Side-chain swaps in a minibinder against glycine cleavage system protein H

The target was a bacterial glycine cleavage system protein H.

Target sequence: MLYSKTHEWFDKDANRIGITDHAQNALGDLTYIEILVEEGDEVSIGDEIAEIDSVKTSEVVYSPVSGIVASVNEDLEDSPQLINASAENEGWLVSFSSFDKNEDLMNSAAYETYRQEEH

Starting binder: RRELIEIYLRFIRQFINIRKRFRREARRIFAGNRRARKIFRRELRSVFRAFRRALRRFRLLLLRR

Here is the predicted structure of the unmutated complex.
Amino acid sequence: MLYSKTHEWFDKDANRIGITDHAQNALGDLTYIEILVEEGDEVSIGDEIAEIDSVKTSEVVYSPVSGIVASVNEDLEDSPQLINASAENEGWLVSFSSFDKNEDLMNSAAYETYRQEEH
Amino acid sequence: RRELIEIYLRFIRQFINIRKRFRREARRIFAGNRRARKIFRRELRSVFRAFRRALRRFRLLLLRR
Repeated sequence: MLYSKTHEWFDKDANRIGITDHAQNALGDLTYIEILVEEGDEVSIGDEIAEIDSVKTSEVVYSPVSGIVASVNEDLEDSPQLINASAENEGWLVSFSSFDKNEDLMNSAAYETYRQEEH
Repeated sequence: RRELIEIYLRFIRQFINIRKRFRREARRIFAGNRRARKIFRRELRSVFRAFRRALRRFRLLLLRR
């Protein structure tokens, strides 16, 4: 599992991305999610791939990798709380059929240090 | 207070259903034209964001008291 500075995860074995458990804790109970991409779309690192609302705020999710979208998690549209319950597994947002390496991603230890220093 | 949050969530739920219909229709209307479908999604995103922002602002105004 690799992590971005904007609190996205990438699972290179499953070819999936989502928001970290830390990010969903900071957002609170989610009420709305809109996945902005669909199967076959080409995505670059930093592209906006989703919008997520809680009762209090709205945030944008950025792609941690470049690649071609294979599928999106359509269960989230009716059940955004899947992210609250299982952000780094069942709460996946987008999967890729191919991707390019992103050298700026952190391993788990580096991400833990980074998020503690972010305050 | 609790009732106002419930009303807000009911509007959000209705909005999700509307977006699902628009997405389904866009896939049918723009079948075979990925670029046109992508442009359409981008334009709808702008409208959808404005609507959700308005609902949130309305809820915040009612909850301030």

All structures and binding outcomes described here were predicted by computation, and none was measured.

The predicted effect of R56L on affinity was detrimental. In the binder's second helix, R56 had hydrogen-bonded to the backbone of target K56 and rested against T57 in the same loop. Leucine lay against target D53 instead, and the binder shifted. An aliphatic side chain cannot donate that hydrogen bond, which may have helped hold the pose. The starting design remained the incumbent, the best design so far.

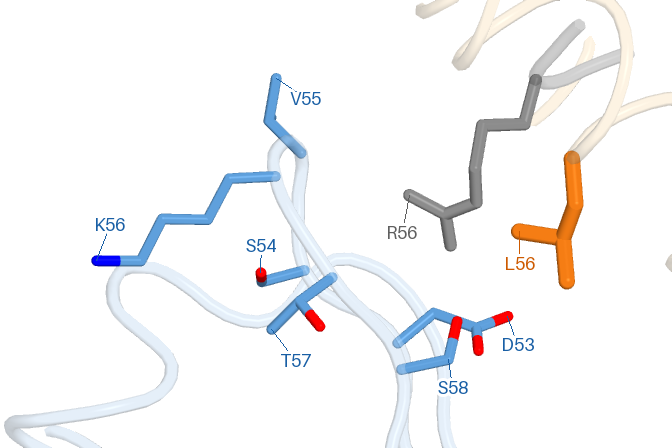
R56L beside target D53 and S54 to S58, with the old side chain gray, the new one orange and target residues blue. These views use one predicted model apiece and draw its polar contacts as dashes; the text counts only contacts that most of the models share.

In modelled binding, the R37Y variant was impaired, and it was dropped. Binder R37, in the second helix, had formed a salt bridge with target E38. Tyrosine kept the packing but offered a neutral hydrogen bond in place of the charge pair. Further along, binder R45 lost its bridges to target E48 and E51, although R49 picked up E48. The cost may therefore have lain partly outside the swapped position.

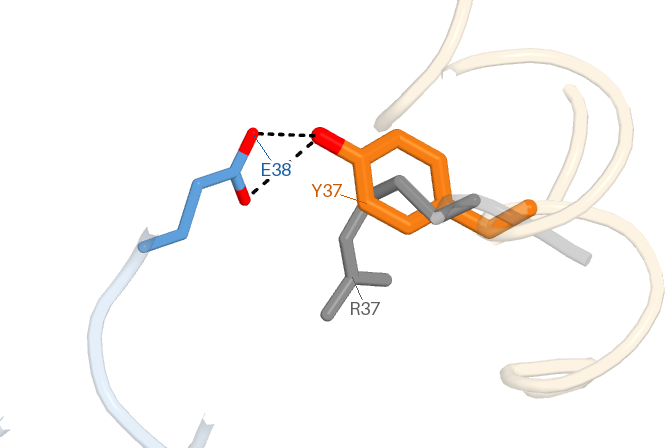
R37Y beside target E38.

For this binder, R59M was predicted to help binding. Near the end of the second helix, R59 had touched target V55 and hydrogen-bonded to its backbone, whereas methionine made no lasting contact. Binder R56, however, now packed against V55 and gained a hydrogen bond to target S58. The benefit plausibly came from R56 settling more closely on that loop. This variant became the incumbent.

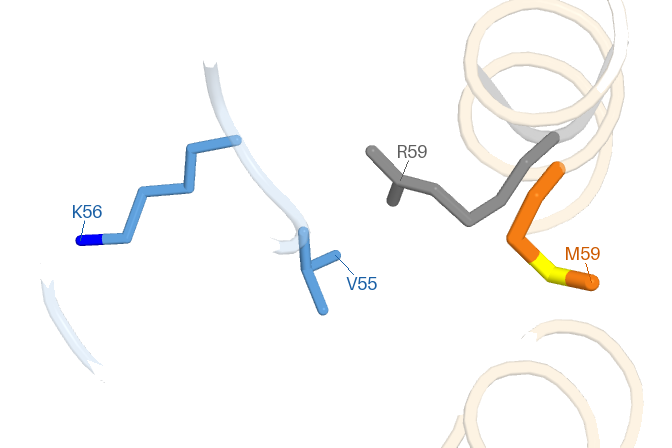
R59M near target V55 and K56.

The expected effect of R45H+R49E on affinity was unfavorable. Both arginines, in the second helix, had bridged to target E51, and R45 also to E48. Histidine still packed on target L36 and hydrogen-bonded to E34 and E51, but the salt bridges disappeared, and the new glutamate placed a negative charge close to E51. Lost attraction and added repulsion were both likely causes, and neither swap was kept.

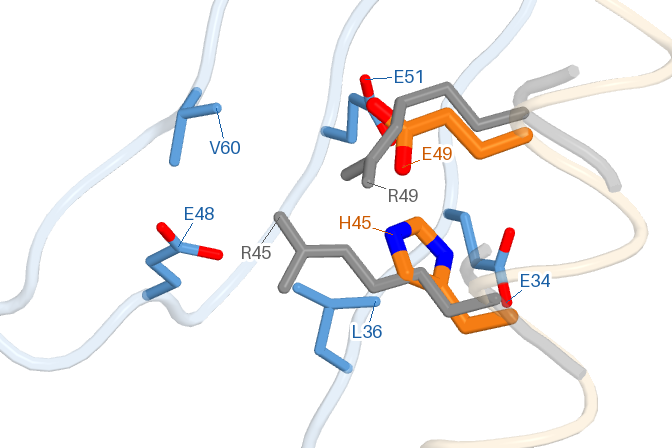
R45H+R49E among target E34, L36, E48, E51 and V60.

The R52V variant was modelled as a weaker binder and was set aside. From the second helix, R52 had reached three acidic strand residues of the target, E34, E51 and D53, while packing against and hydrogen-bonding to Y32. Valine retained only the packing. Contact with the ring was evidently no substitute for a long, charged side chain that could serve several carboxylates.

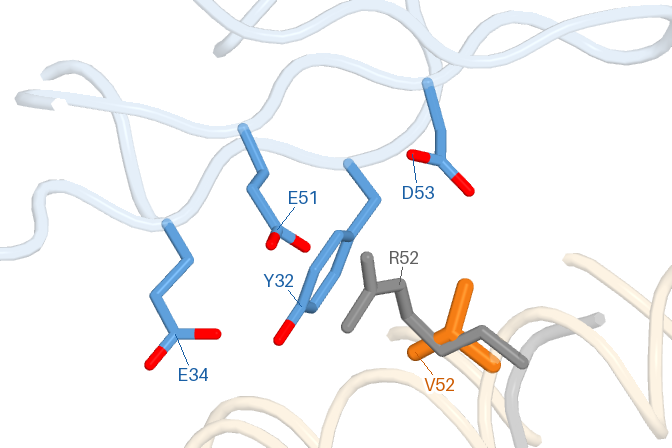
R52V among target Y32, E34, E51 and D53.

Together, I5V+Y8F+L9F+R53H hindered predicted binding. In the first helix, both new phenylalanines packed on target T31, which L9 had already contacted and Y8 had only grazed. Position 5 had no stable contact before or after, and position 53, in the second helix, lost a faint touch on target S58. Binder I12 also left target Y32, so aromatic bulk at T31 may have disturbed neighboring packing, though no swap could be singled out. The incumbent stood.

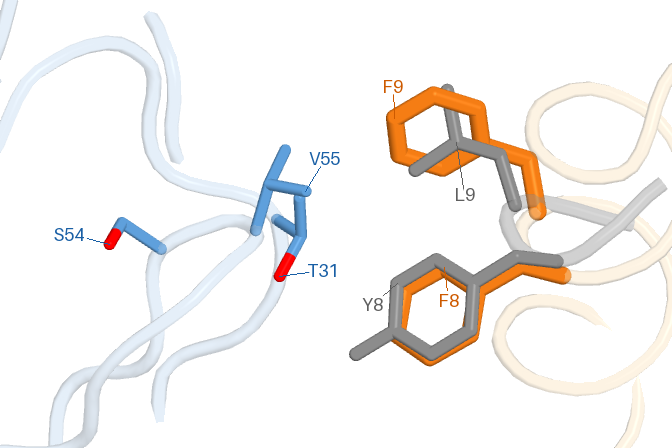
L9F and Y8F near target T31, S54 and V55.

The computed effect of R56Y on affinity was severely detrimental. In the incumbent, R56 lay against target V55 and T57 and hydrogen-bonded to the T57 backbone and to S58. Tyrosine merely packed on target K56. The binder moved, and despite new salt bridges elsewhere, its L9, I12 and F15 lost their packing on target T31 and Y32. As with leucine, removing this arginine displaced the pose, suggesting that it was an anchor. R56 stayed.

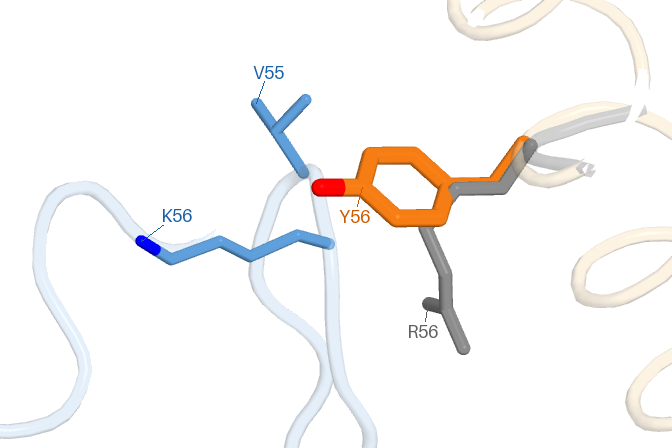
R56Y near target V55 and K56, with the old binder overlaid on the new pose.

In predicted binding, the R41K+R53H variant was essentially unchanged. Binder R41, in the second helix, had bridged to target E38 and D41 and hydrogen-bonded to the L36 backbone. Lysine, with its smaller charged group, held only the E38 bridge. Histidine turned a glancing contact with target S58 into packing and a hydrogen bond. Loss and gain may have cancelled, and the incumbent was retained.

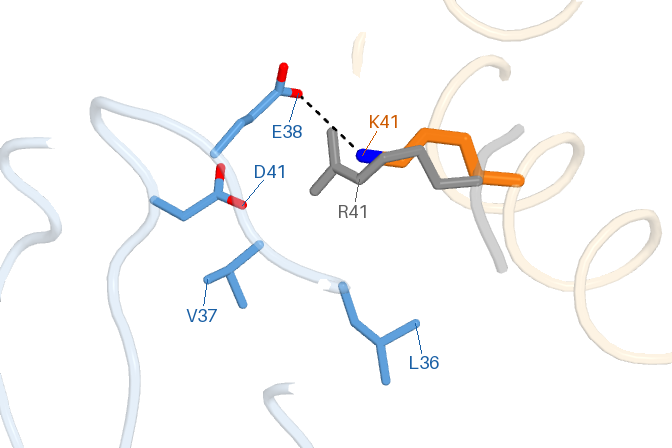
R41K beside target L36, V37, E38 and D41.

The pair I16V+F48W was predicted to aid binding. In the first helix, I16 had packed on target Y32, and the smaller valine contacted both Y32 and E77. In the second helix, position 48 barely reached target E34 with either ring. A closer fit around valine was possible, but the contacts changed too little to explain the gain or assign it to one swap. Both entered the incumbent.

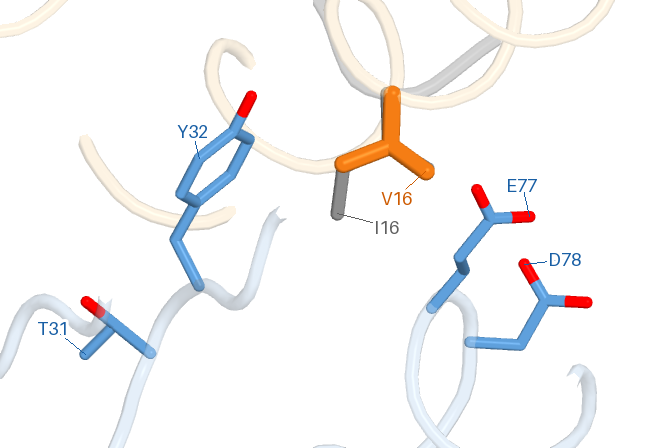
I16V among target T31, Y32, E77 and D78.

The predicted effect of F15M+V16L+R45Q+R52Q on affinity was strongly adverse. No reliable bound arrangement emerged, so the new contacts were unknown. Binder F15 and V16 had both packed on target Y32, while R45 and R52 had between them bridged to target E34, E48, E51 and D53. Glutamine can hydrogen-bond but carries no charge. Neutralizing both arginines was a plausible cause, inseparable here from the changes at Y32. The variant was discarded.

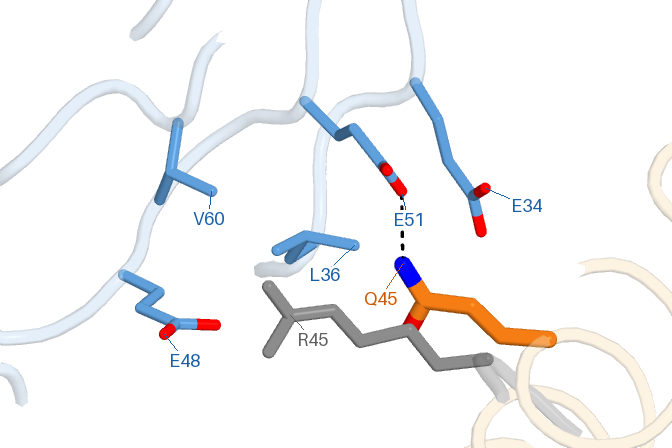
R45Q with target E34, L36, E48, E51 and V60.

Modelled binding of the R13Y+K20H+R41F+R45L variant was greatly impaired, again without a dependable pose. In the first helix, K20 had bridged to target D78 and R13 had brushed it. Binder R41 and R45 had paired with target E38, D41, E48 and E51. Replacing all four with largely uncharged side chains probably left too little to complement this acidic surface. None was carried forward.

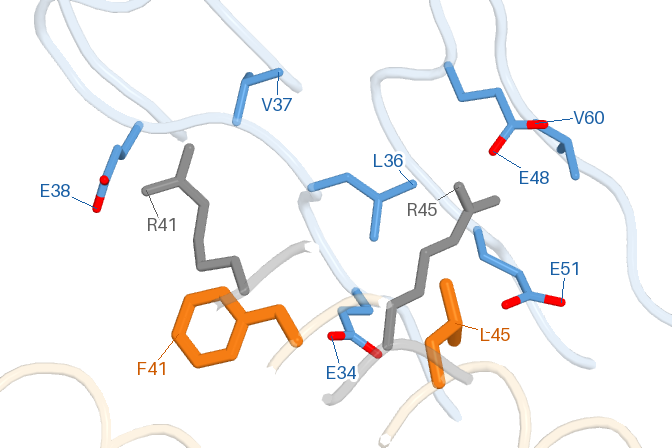
R45L and R41F with target E34, L36, V37, E38, E48, E51 and V60.

For this binder, R19K+R23L+R34K+R52L greatly hindered predicted binding. In the first helix, lysine preserved R19's bonds to target Y32 and E77 but lost its hydrogen bond to the I33 backbone and its packing on E34. Binder L23 and K34 gave up bridges to target E77 and D41, respectively, and L52 kept only packing on Y32. Although binder K38 took up D41, the accumulated polar losses probably outweighed this, and the incumbent held.

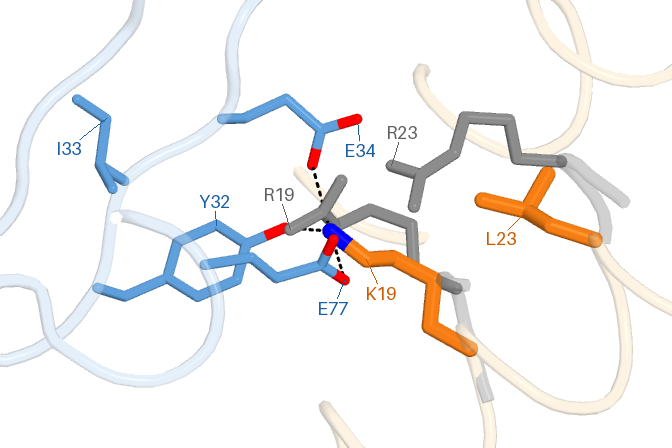
R19K and R23L near target Y32, I33, E34 and E77.

When R37Y was tried on the current incumbent, no appreciable effect on affinity was expected. Tyrosine again exchanged the salt bridge to target E38 for a hydrogen bond, and it packed against that residue. Binder R34 and R41 lost contacts with target G40 and the L36 backbone, respectively, but this time R45 kept its bridges. That difference might explain why the same swap had been costly earlier. It was not adopted.

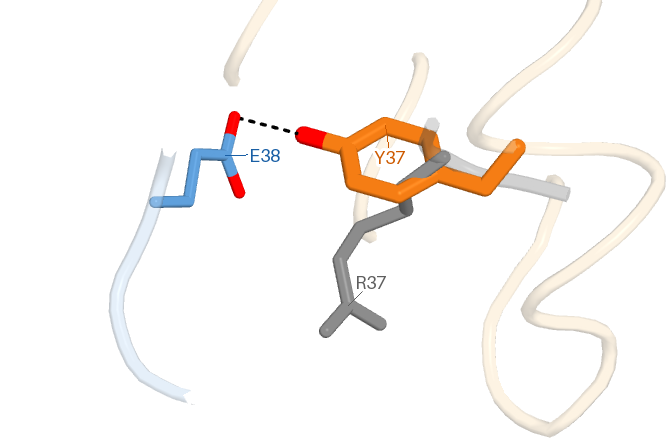
R37Y against target E38.

In modelled binding, the L9K+R37Y+W48I+R53M variant was improved. Lysine packed on target T31 as leucine had, and tyrosine again replaced the bridge to target E38 with packing and a hydrogen bond. Binder I48, which grazed target Y32 instead of E34, and M53, newly grazing target D53 and S58, were marginal. Binder R56 gained packing on target K56, while F15 left target Y32. Since R37Y alone had been neutral, the gain presumably involved the other swaps, but the contacts did not reveal how. This variant became the incumbent.

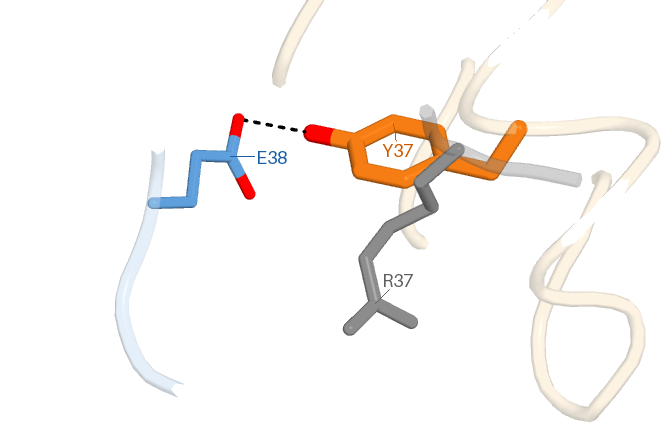
R37Y and its target neighbor E38.

The swap I12L was predicted to hinder binding. In the first helix, I12 had packed on target Y32. Leucine touched both Y32 and T31, while binder K20 lost its packing on target E77. The isomers branch at different carbons, so leucine may have seated the helix less well despite its extra contact. I12 was retained.

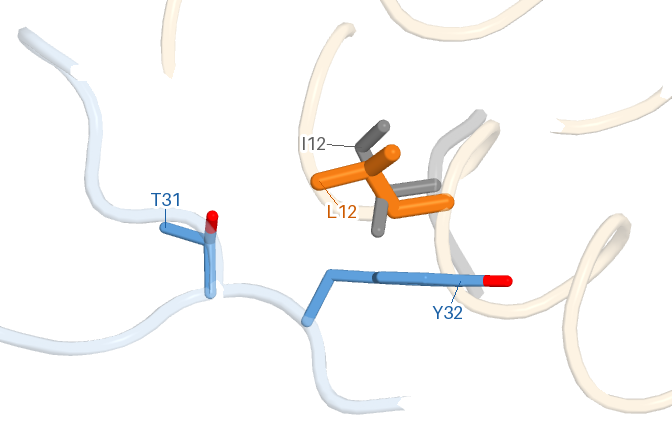
I12L beside target T31 and Y32.

The expected effect of I12L+A26G on affinity was detrimental. Leucine again spanned target T31 and Y32, and binder K20 again left its packing on target E77. Binder K9 also lost T31, while R23 gained a hydrogen bond to the target I35 backbone. Position 26, in the first helix, had no stable target contact with either residue. Glycine tends to destabilize helices, but I12L alone could have accounted for the decline. The incumbent stood.

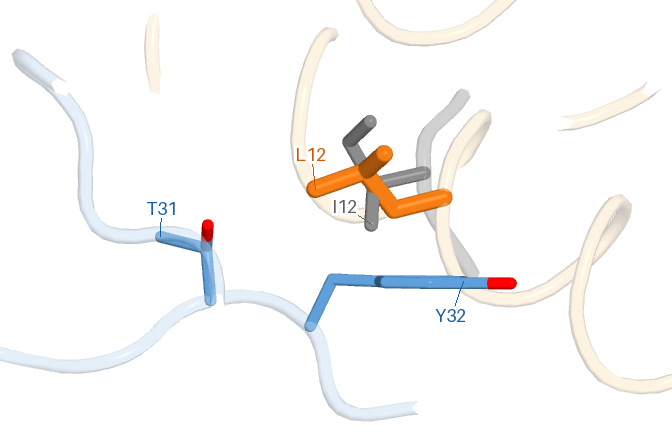
I12L against target T31 and Y32.

The best design overall thus differed from the start by L9K+I16V+R37Y+F48I+R53M+R59M. It was predicted to bind far better than the starting design, with a confidently modelled interface.

Final binder: RRELIEIYKRFIRQFVNIRKRFRREARRIFAGNRRAYKIFRRELRSVIRAFRMALRRFMLLLLRR

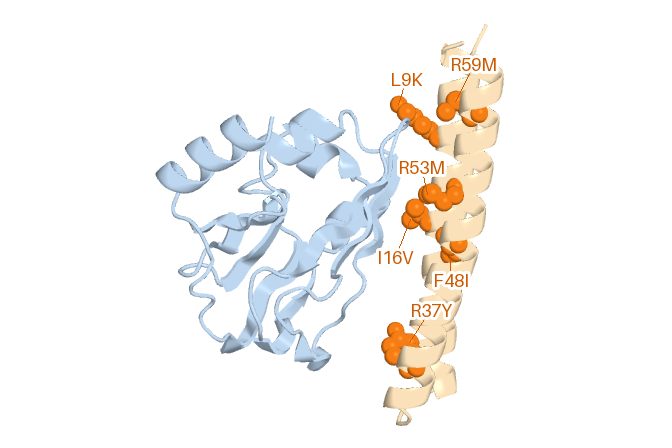
The whole final complex, with the target pale blue, the binder pale orange and side chains that differ from the start as orange spheres.

The predictions favored a positively charged binder face spread across the target's acidic residues. Binder R19, K20 and R23 covered target E77 and D78, with R19 also engaging Y32, I33 and E34. Binder R27, R34 and R41 met target E38 and D41, and R45, R49 and R52 met E48, E51 and D53. Single swaps gave the clearest support to arginine at binder position 52, among the carboxylates, and at 56, against the target's S54 to S58 segment. Around target Y32, the favored design carried compact branched side chains, isoleucine at binder position 12 and valine at 16.

Charge was not needed everywhere, since methionine was preferred at binder position 59 and tyrosine was tolerated at 37 in later designs. The predictions argued against leucine at 12, uncharged replacements at 52 or 56, and stripping several salt bridges at once. An acidic residue facing target E51 and added aromatic bulk at target T31 also looked unfavorable, though each was tested only alongside other swaps.